Side-chain swaps in a nanobody against cytidine deaminase

The target was cytidine deaminase from the Terrabacteria group.

Target sequence: MSGHLDEALIAVAQRAREHAYAPYSGYAVGAAVRTRSGRVFTGCNVENASYGATVCAERVALWKAVSEGERDFEAIAVVTLNGGSPCGPCRQVMAEFAPDMRVIIADVHGNARVTTVRELLPDRFKPEDVMGEEM

Starting nanobody, numbered sequentially rather than by an antibody scheme: EVQLVESGGGVVQPGGSLRLSCAASGSISGILLLYWYRQAAGIERELIATITGGGTTSYVDSVKGRFTISRDNSENTMYLQMNSLRAEDTGLYYCAAQKDIYTGGEMYWGQGTLVTVSS

The two are predicted to dock like this:
Amino acid sequence: MSGHLDEALIAVAQRAREHAYAPYSGYAVGAAVRTRSGRVFTGCNVENASYGATVCAERVALWKAVSEGERDFEAIAVVTLNGGSPCGPCRQVMAEFAPDMRVIIADVHGNARVTTVRELLPDRFKPEDVMGEEM
Amino acid sequence: EVQLVESGGGVVQPGGSLRLSCAASGSISGILLLYWYRQAAGIERELIATITGGGTTSYVDSVKGRFTISRDNSENTMYLQMNSLRAEDTGLYYCAAQKDIYTGGEMYWGQGTLVTVSS
């Protein structure tokens, strides 16, 4: 068993999942991110009838943390019915801030696996790829 | 808003036991996470145990099996039962809380209680 605080983070993410707004897919997702300072931020997916406006749980959690001034992240837990991996846009958002962050992917039945953002999105599109030299 | 006060620190011999208390000024039933941290001299503050509102606990490996975090909502108090104490457990112990309903994860801290393990 991990004694590295993963169980509590998963439990918080699972609680957040209960607030999901997923009438179109029926696929509720909860997320909880822990910062280096110890703060935890939660999110759930919020779907929209215009599917492109849908926001996944991971992005809600990370954007809340960033909007509060946090930039350094240790771990994120993502809880779904079946333990599905984060989607591509969520991987890119995680990689923007925390390429080495632990990603705990769990289902609602207590099964979990751990990976990293770097493993989920190798050779990512990086901030350096758009930062040009100023004249 | 939550105000936290630790108590129960003291001097104890190796192998001994000590119970720390963290009394809250407000209800702890709505708290996202309750924490114990410790800080040895010259070292960064270390998170060692957490308990969620639903009672799920987590520990770092160095204290697992020896320390137990618990909460008593009727007394608005969190506890850390510390057994089999070692010299390396010496330090200042802080409780902390995160009430993340409306503020995005603000942490509330106690002032710390000193635990000294010496022969």
């Amino acid at each position: 068993m991990s004694g590295h605080l993963d169980e509590a983070l998963i439990a918080v993410a699972q609680r957040a999942r209960e607030h999901a707004y997923a009438p179109y897919s029926g696929y509720a997702v909860g997320a909880a991110v822990r910062t280096r300072s110890g703060r935890v931020f939660t999110g759930c997916n919020v779907e929209n009838a215009s599917y492109g406006a849908t926001v996944c749980a991971e992005r809600v959690a990370l954007w809340k943390a960033v909007s509060e001034g946090e930039r350094d992240f240790e771990a994120i837990a993502v809880v779904t019915l079946n333990g599905g991996s984060p989607c591509g846009p969520c991987r890119q958002v995680m990689a923007e801030f925390a390429p080495d962050m632990r990603v705990i992917i769990a289902d609602v039945h207590g099964n979990a696996r751990v990976t990293t953002v770097r493993e989920l999105l190798p050779d990512r599109f990086k901030p350096e790829d758009v930062m040009g030299e100023e004249m | 808003e939550v105000q936290l006060v630790e108590s129960g620190g003291g001097v104890v011999q190796p192998g001994g036991s000590l119970r720390l208390s963290c009394a809250a000024s407000g209800s702890i039933s709505g708290i996202l996470l309750l924490y114990w941290y410790r800080q040895a001299a010259g070292i960064e503050r270390e998170l060692i145990a957490t308990i969620t509102g639903g009672g799920t606990t987590s520990y770092v490996d160095s204290v697992k099996g020896r320390f137990t975090i618990s909460r008593d909502n009727s007394e608005n108090t969190m506890y850390l039962q510390m057994n089999s104490l070692r010299a390396e457990d010496t330090g200042l112990y802080y409780c902390a809380a995160q009430k993340d309903i409306y503020t995005g994860g603000e942490m509330y801290w106690g002032q710390g209680t000193l635990v000294t393990v010496s022969s």

Structures and outcomes alike were computed, not measured, with each swap's effect inferred from how favorable the predicted interface looked.

The first step was Q98Y, in the binder's CDR3. Gln98 lay against target Arg39 and Val40 and made a hydrogen bond to the Val40 backbone. With tyrosine, predicted affinity was far lower than for the starting design, which remained the incumbent, the best design so far. The variant could not be placed reliably on the target. A rigid ring probably could not fit where the glutamine amide had reached the backbone.

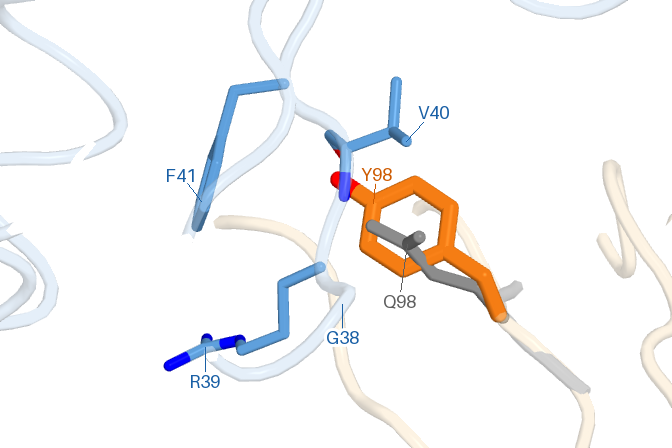
Q98Y laid onto the earlier pose, with the old side chain in gray, the new one in orange, and target Gly38, Arg39, Val40 and Phe41 in blue. Throughout, dashed lines are the polar contacts of just the one model drawn; the text goes by what most predictions agree on, which may be fewer bonds.

Step two was S58Y/E106Q. In CDR2, Ser58 rested on target Leu5 and hydrogen-bonded to Glu7 and to the backbone of Glu7 and Ala8, while Glu106 in CDR3 only grazed target Arg39. The pair was predicted to weaken binding greatly, and no dependable complex emerged. Crowding of the target helix by tyrosine was a plausible cause, but the two swaps were not separated.

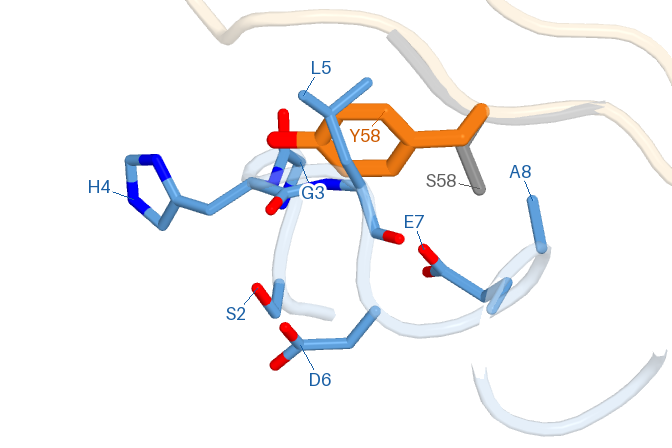
S58Y laid onto the earlier pose, beside the target stretch from Ser2 to Ala8.

Next came L33T in CDR1, where Leu33 made hydrophobic contact with target Val12 and Val40. Predicted affinity fell steeply. The binder's position became uncertain, perhaps because the shorter, more polar threonine covered the two valines poorly.

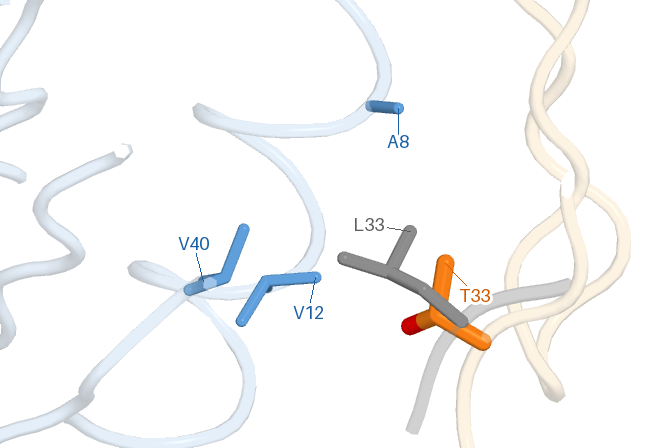
L33T overlaid on the earlier pose, near target Ala8, Val12 and Val40.

Step four, Q98S, returned to the glutamine that touched target Arg39 and bonded to the Val40 backbone. Predicted affinity was again far lower, with no trustworthy placement. Serine can form hydrogen bonds but was probably too short to make this one. Since a larger and a smaller residue had both fared badly, the position seemed to need glutamine's particular reach and shape.

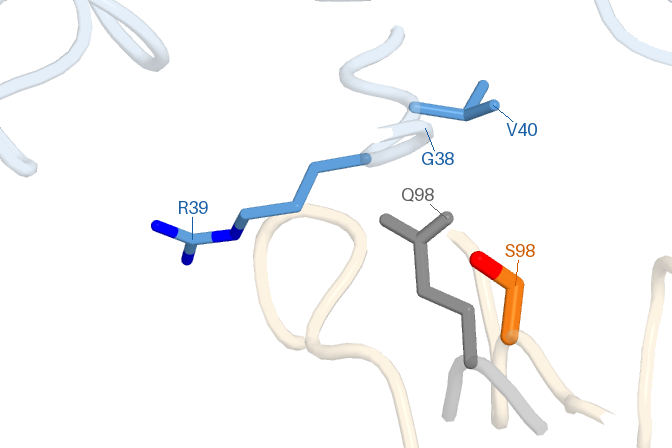
Q98S with target Gly38, Arg39 and Val40.

In step five, G105Y replaced a CDR3 glycine whose backbone hydrogen-bonded to target Arg39. Predicted affinity was about the same, and the swap was not kept. Tyr105 preserved that bond, lay against target Phe41 and Lys64, and hydrogen-bonded to Thr42 and Lys64. These additions brought no net benefit, possibly because burying polar groups and giving up glycine's backbone freedom carried costs of their own.

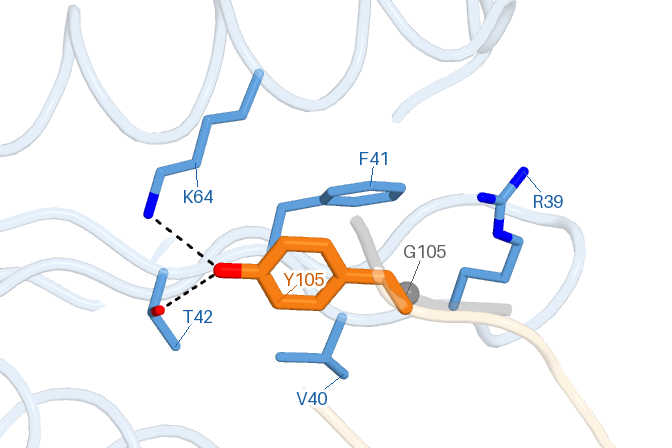
G105Y with target Arg39, Phe41, Thr42 and Lys64.

Step six combined two swaps, T56Y/Q98Y. Thr56 in CDR2 sat against Glu7 and Ala11 of the target helix, and Gln98 held the target strand at Arg39 and Val40. The combination was predicted to weaken binding severely and gave no reliable arrangement. Q98Y had been very costly alone, so this step said little about Tyr56.

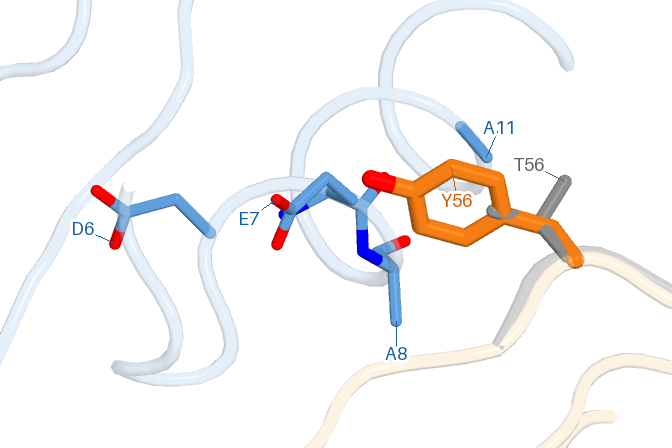
T56Y laid onto the earlier pose, beside target Asp6, Glu7, Ala8 and Ala11.

T103N followed, at a CDR3 threonine that just brushed target Glu68. It left predicted affinity essentially unchanged, and the incumbent stood. Asn103 made no lasting contact, which suggested that this position contributed little.

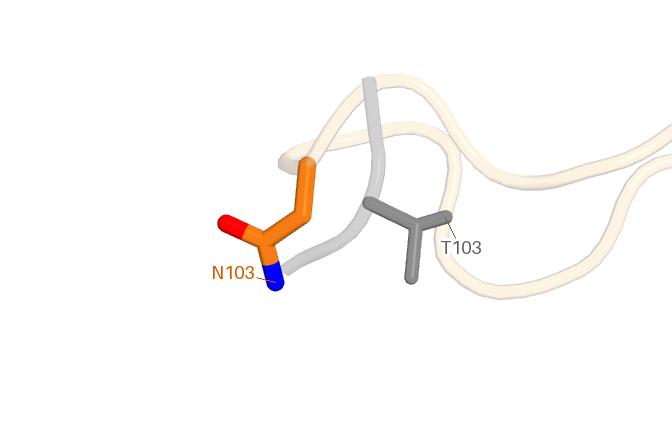
T103N, with no target residue near enough to be drawn.

Step eight, Y59D, altered a CDR2 tyrosine that skimmed target Gly3, His4 and Leu5. Predicted affinity hardly moved, so tyrosine stayed. Asp59 had only marginal contact with target His4 and Leu5. So large a change in size and charge was probably tolerated because neither side chain did much at the interface.

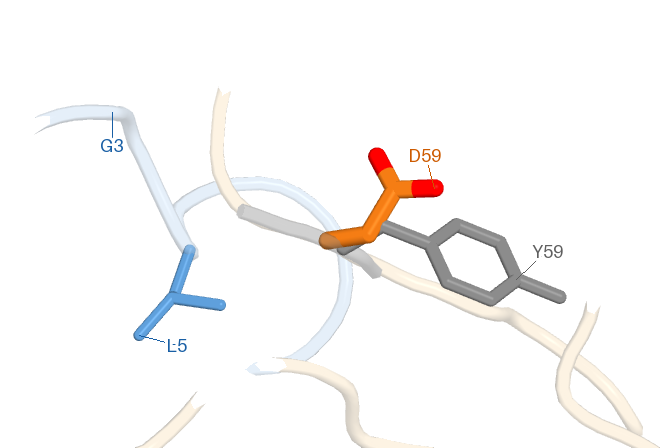
Y59D with target Gly3 and Leu5.

Step nine was T56F, a lone swap of the threonine resting on target Glu7 and Ala11. Predicted affinity was much lower. No convincing complex formed, and the likely reason was that a phenyl ring needed more room than the helix surface allowed.

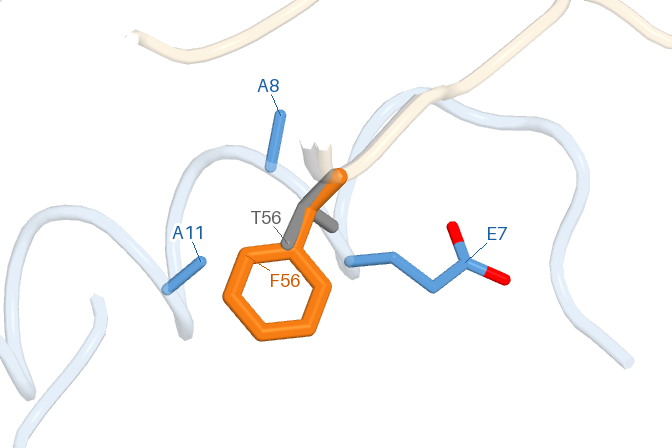
T56F overlaid on the earlier pose, near target Glu7, Ala8 and Ala11.

In step ten, T56M put a flexible side chain at that same contact with target Glu7 and Ala11. This too was predicted to weaken binding greatly, and the placement was unreliable. Flexibility evidently did not make a larger residue acceptable. Threonine's compact, branched shape or its hydroxyl may have mattered, since phenylalanine and methionine lacked both.

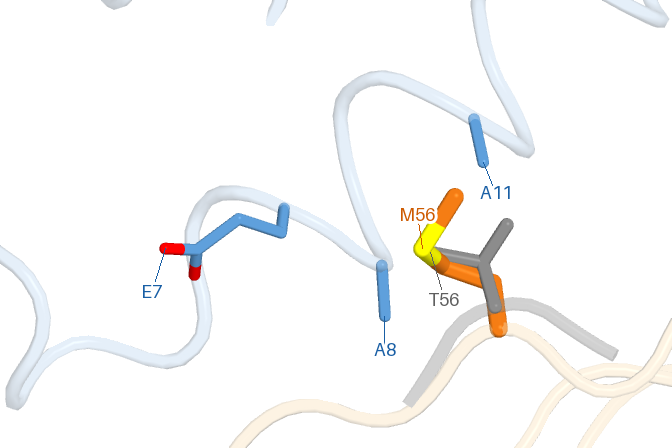
T56M with target Glu7, Ala8 and Ala11.

Step eleven was I101D, at a CDR3 isoleucine with no persistent target contact. Predicted affinity was higher, and the variant became the incumbent. Asp101 settled against target Phe41 and Thr42, hydrogen-bonded to both the backbone and side chain of Thr42, and formed a salt bridge with target Lys64. The gain probably arose because a carboxylate suited this cluster of hydrogen-bond donors and positive charge, which isoleucine could not satisfy.

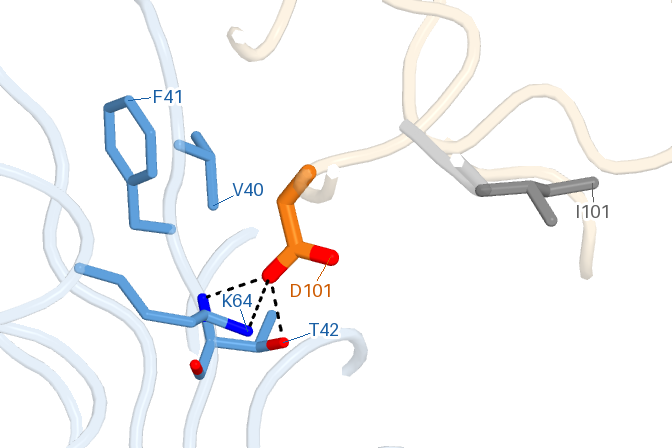
I101D, with the old binder laid onto the new pose, beside target Val40, Phe41, Thr42 and Lys64.

Step twelve applied D101N/G104T to the new incumbent. Asp101 engaged target Phe41, Thr42 and Lys64, and the backbone of nearby Gly104 bonded to target Arg39. The pair lowered predicted affinity and was dropped. Asn101 had no stable contact, and Thr104 lost the backbone bond, only grazing target Arg39 and Glu68. Removing the charge, restricting the loop's shape, or both could have been responsible.

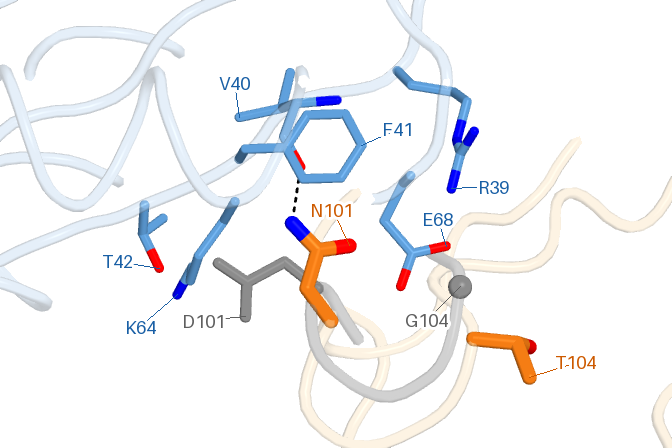
D101N/G104T with target Arg39, Phe41, Thr42, Lys64 and Glu68.

Next, S58G removed a CDR2 side chain that, in this incumbent, lay against target Leu5, Glu7 and Ala8. There was no appreciable change in predicted affinity, and serine was retained. Gly58 only brushed target His4, Leu5 and Ala8. Binder Thr56 gained contact with target Ala8, while binder Val60 lost contact with target Leu5. The serine hydroxyl thus seemed dispensable, and smallness may have been what counted.

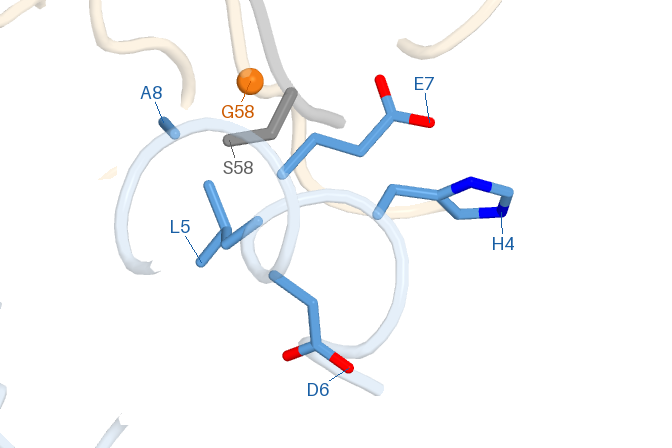
S58G with the target stretch from His4 to Ala8.

Step fourteen was T52L/D101S. Thr52 in CDR2 sat on target Ala8, and Asp101 made its bonds to target Thr42 and Lys64. Predicted affinity dropped sharply, and the binder had no well-defined position. Leucine may have crowded the helix while serine gave up the salt bridge, but the blame could not be divided.

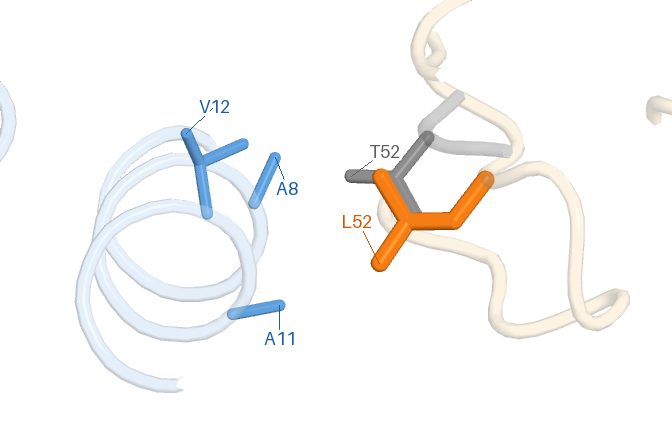
T52L with target Ala8, Ala11 and Val12.

In step fifteen, G30N/T57A changed a CDR1 glycine with no regular target contact and a CDR2 threonine that lightly touched target Glu7. Together they were predicted to strengthen binding, and both joined I101D in the incumbent. Asn30 still had no regular partner and Ala57 still only grazed Glu7, although binder Tyr35 now pressed against target Gly38. The contacts did not clearly explain the gain, and neither swap could be credited alone.

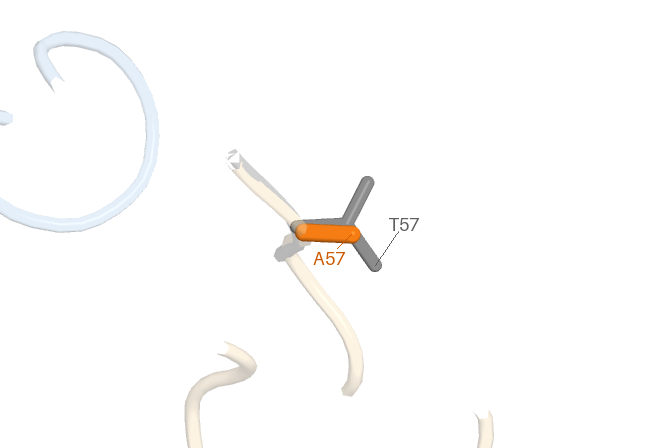
T57A, with no target residue close enough to be shown.

Step sixteen, Y35L, replaced that CDR1 tyrosine, which both rested on target Gly38 and hydrogen-bonded to its backbone. Predicted affinity rose, making this variant the incumbent. Leu35 scarcely reached Gly38, and binder Leu33 lost contact with target Val12. However, binder Asp101 recovered its contact with target Phe41 and its hydrogen bonds to Thr42, which had lapsed in the preceding incumbent. The smaller residue may have let the binder settle in a way that favored CDR3.

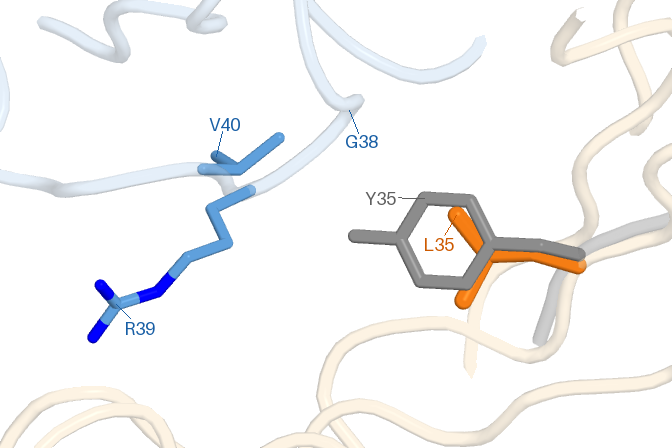
Y35L with target Gly38, Arg39 and Val40.

Step seventeen was G104W, at the CDR3 glycine whose backbone bonded to target Arg39. The swap was predicted to weaken binding and was not kept. Trp104 retained the bond and added contact with target Glu68, but binder Asp101 no longer lay snugly against target Phe41 and Thr42. The bulky ring probably disturbed a more valuable part of the same loop.

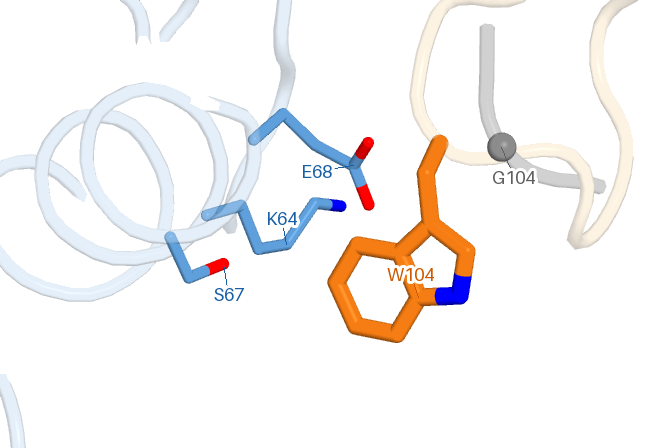
G104W with target Lys64, Ser67 and Glu68.

The best design overall carried G30N/Y35L/T57A/I101D. Its predicted affinity was far higher than that of the start, and its interface was modelled with moderate confidence.

Final sequence: EVQLVESGGGVVQPGGSLRLSCAASGSISNILLLLWYRQAAGIERELIATITGGGTASYVDSVKGRFTISRDNSENTMYLQMNSLRAEDTGLYYCAAQKDDYTGGEMYWGQGTLVTVSS

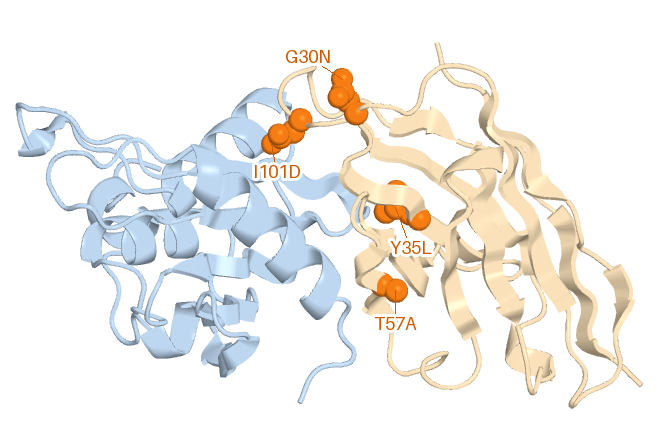
The whole final complex, with the target in pale blue, the binder in pale orange, and side chains that differ from the start as orange spheres.

Taken together, the predictions favored a binder that held the target strand from Arg39 to Thr42 through CDR3. That meant glutamine at binder position 98 to reach the Val40 backbone, and aspartate at 101 to pair with target Thr42 and Lys64. Glycine was preferred at 104, where its backbone met target Arg39, a residue also contacted by binder Met107. In CDR1, Leu32 and Leu33 together covered target Val12 and Val40, with leucine strongly favored over threonine at 33 and favored over tyrosine at 35.

Against the target helix at Glu7, Ala8 and Ala11, the predictions favored compact side chains: threonine at 56, serine or glycine at 58 and, less certainly, threonine at 52. Framework contacts, which no step tested, completed the site. Binder Leu47 and Val60 lay on target Leu5, binder Asp61 touched target Gly3, binder Tyr37 bonded to the backbone of target Ser37, and binder Lys64 formed a salt bridge with target Glu7.

The predictions disfavored larger residues facing the helix, tyrosine or serine at 98, and tryptophan at 104, as well as both paired swaps that removed the charge at 101. Aromatic residues that added contacts at 104 or 105 did not raise predicted affinity, so a new contact had to be weighed against its effect on the rest of the interface.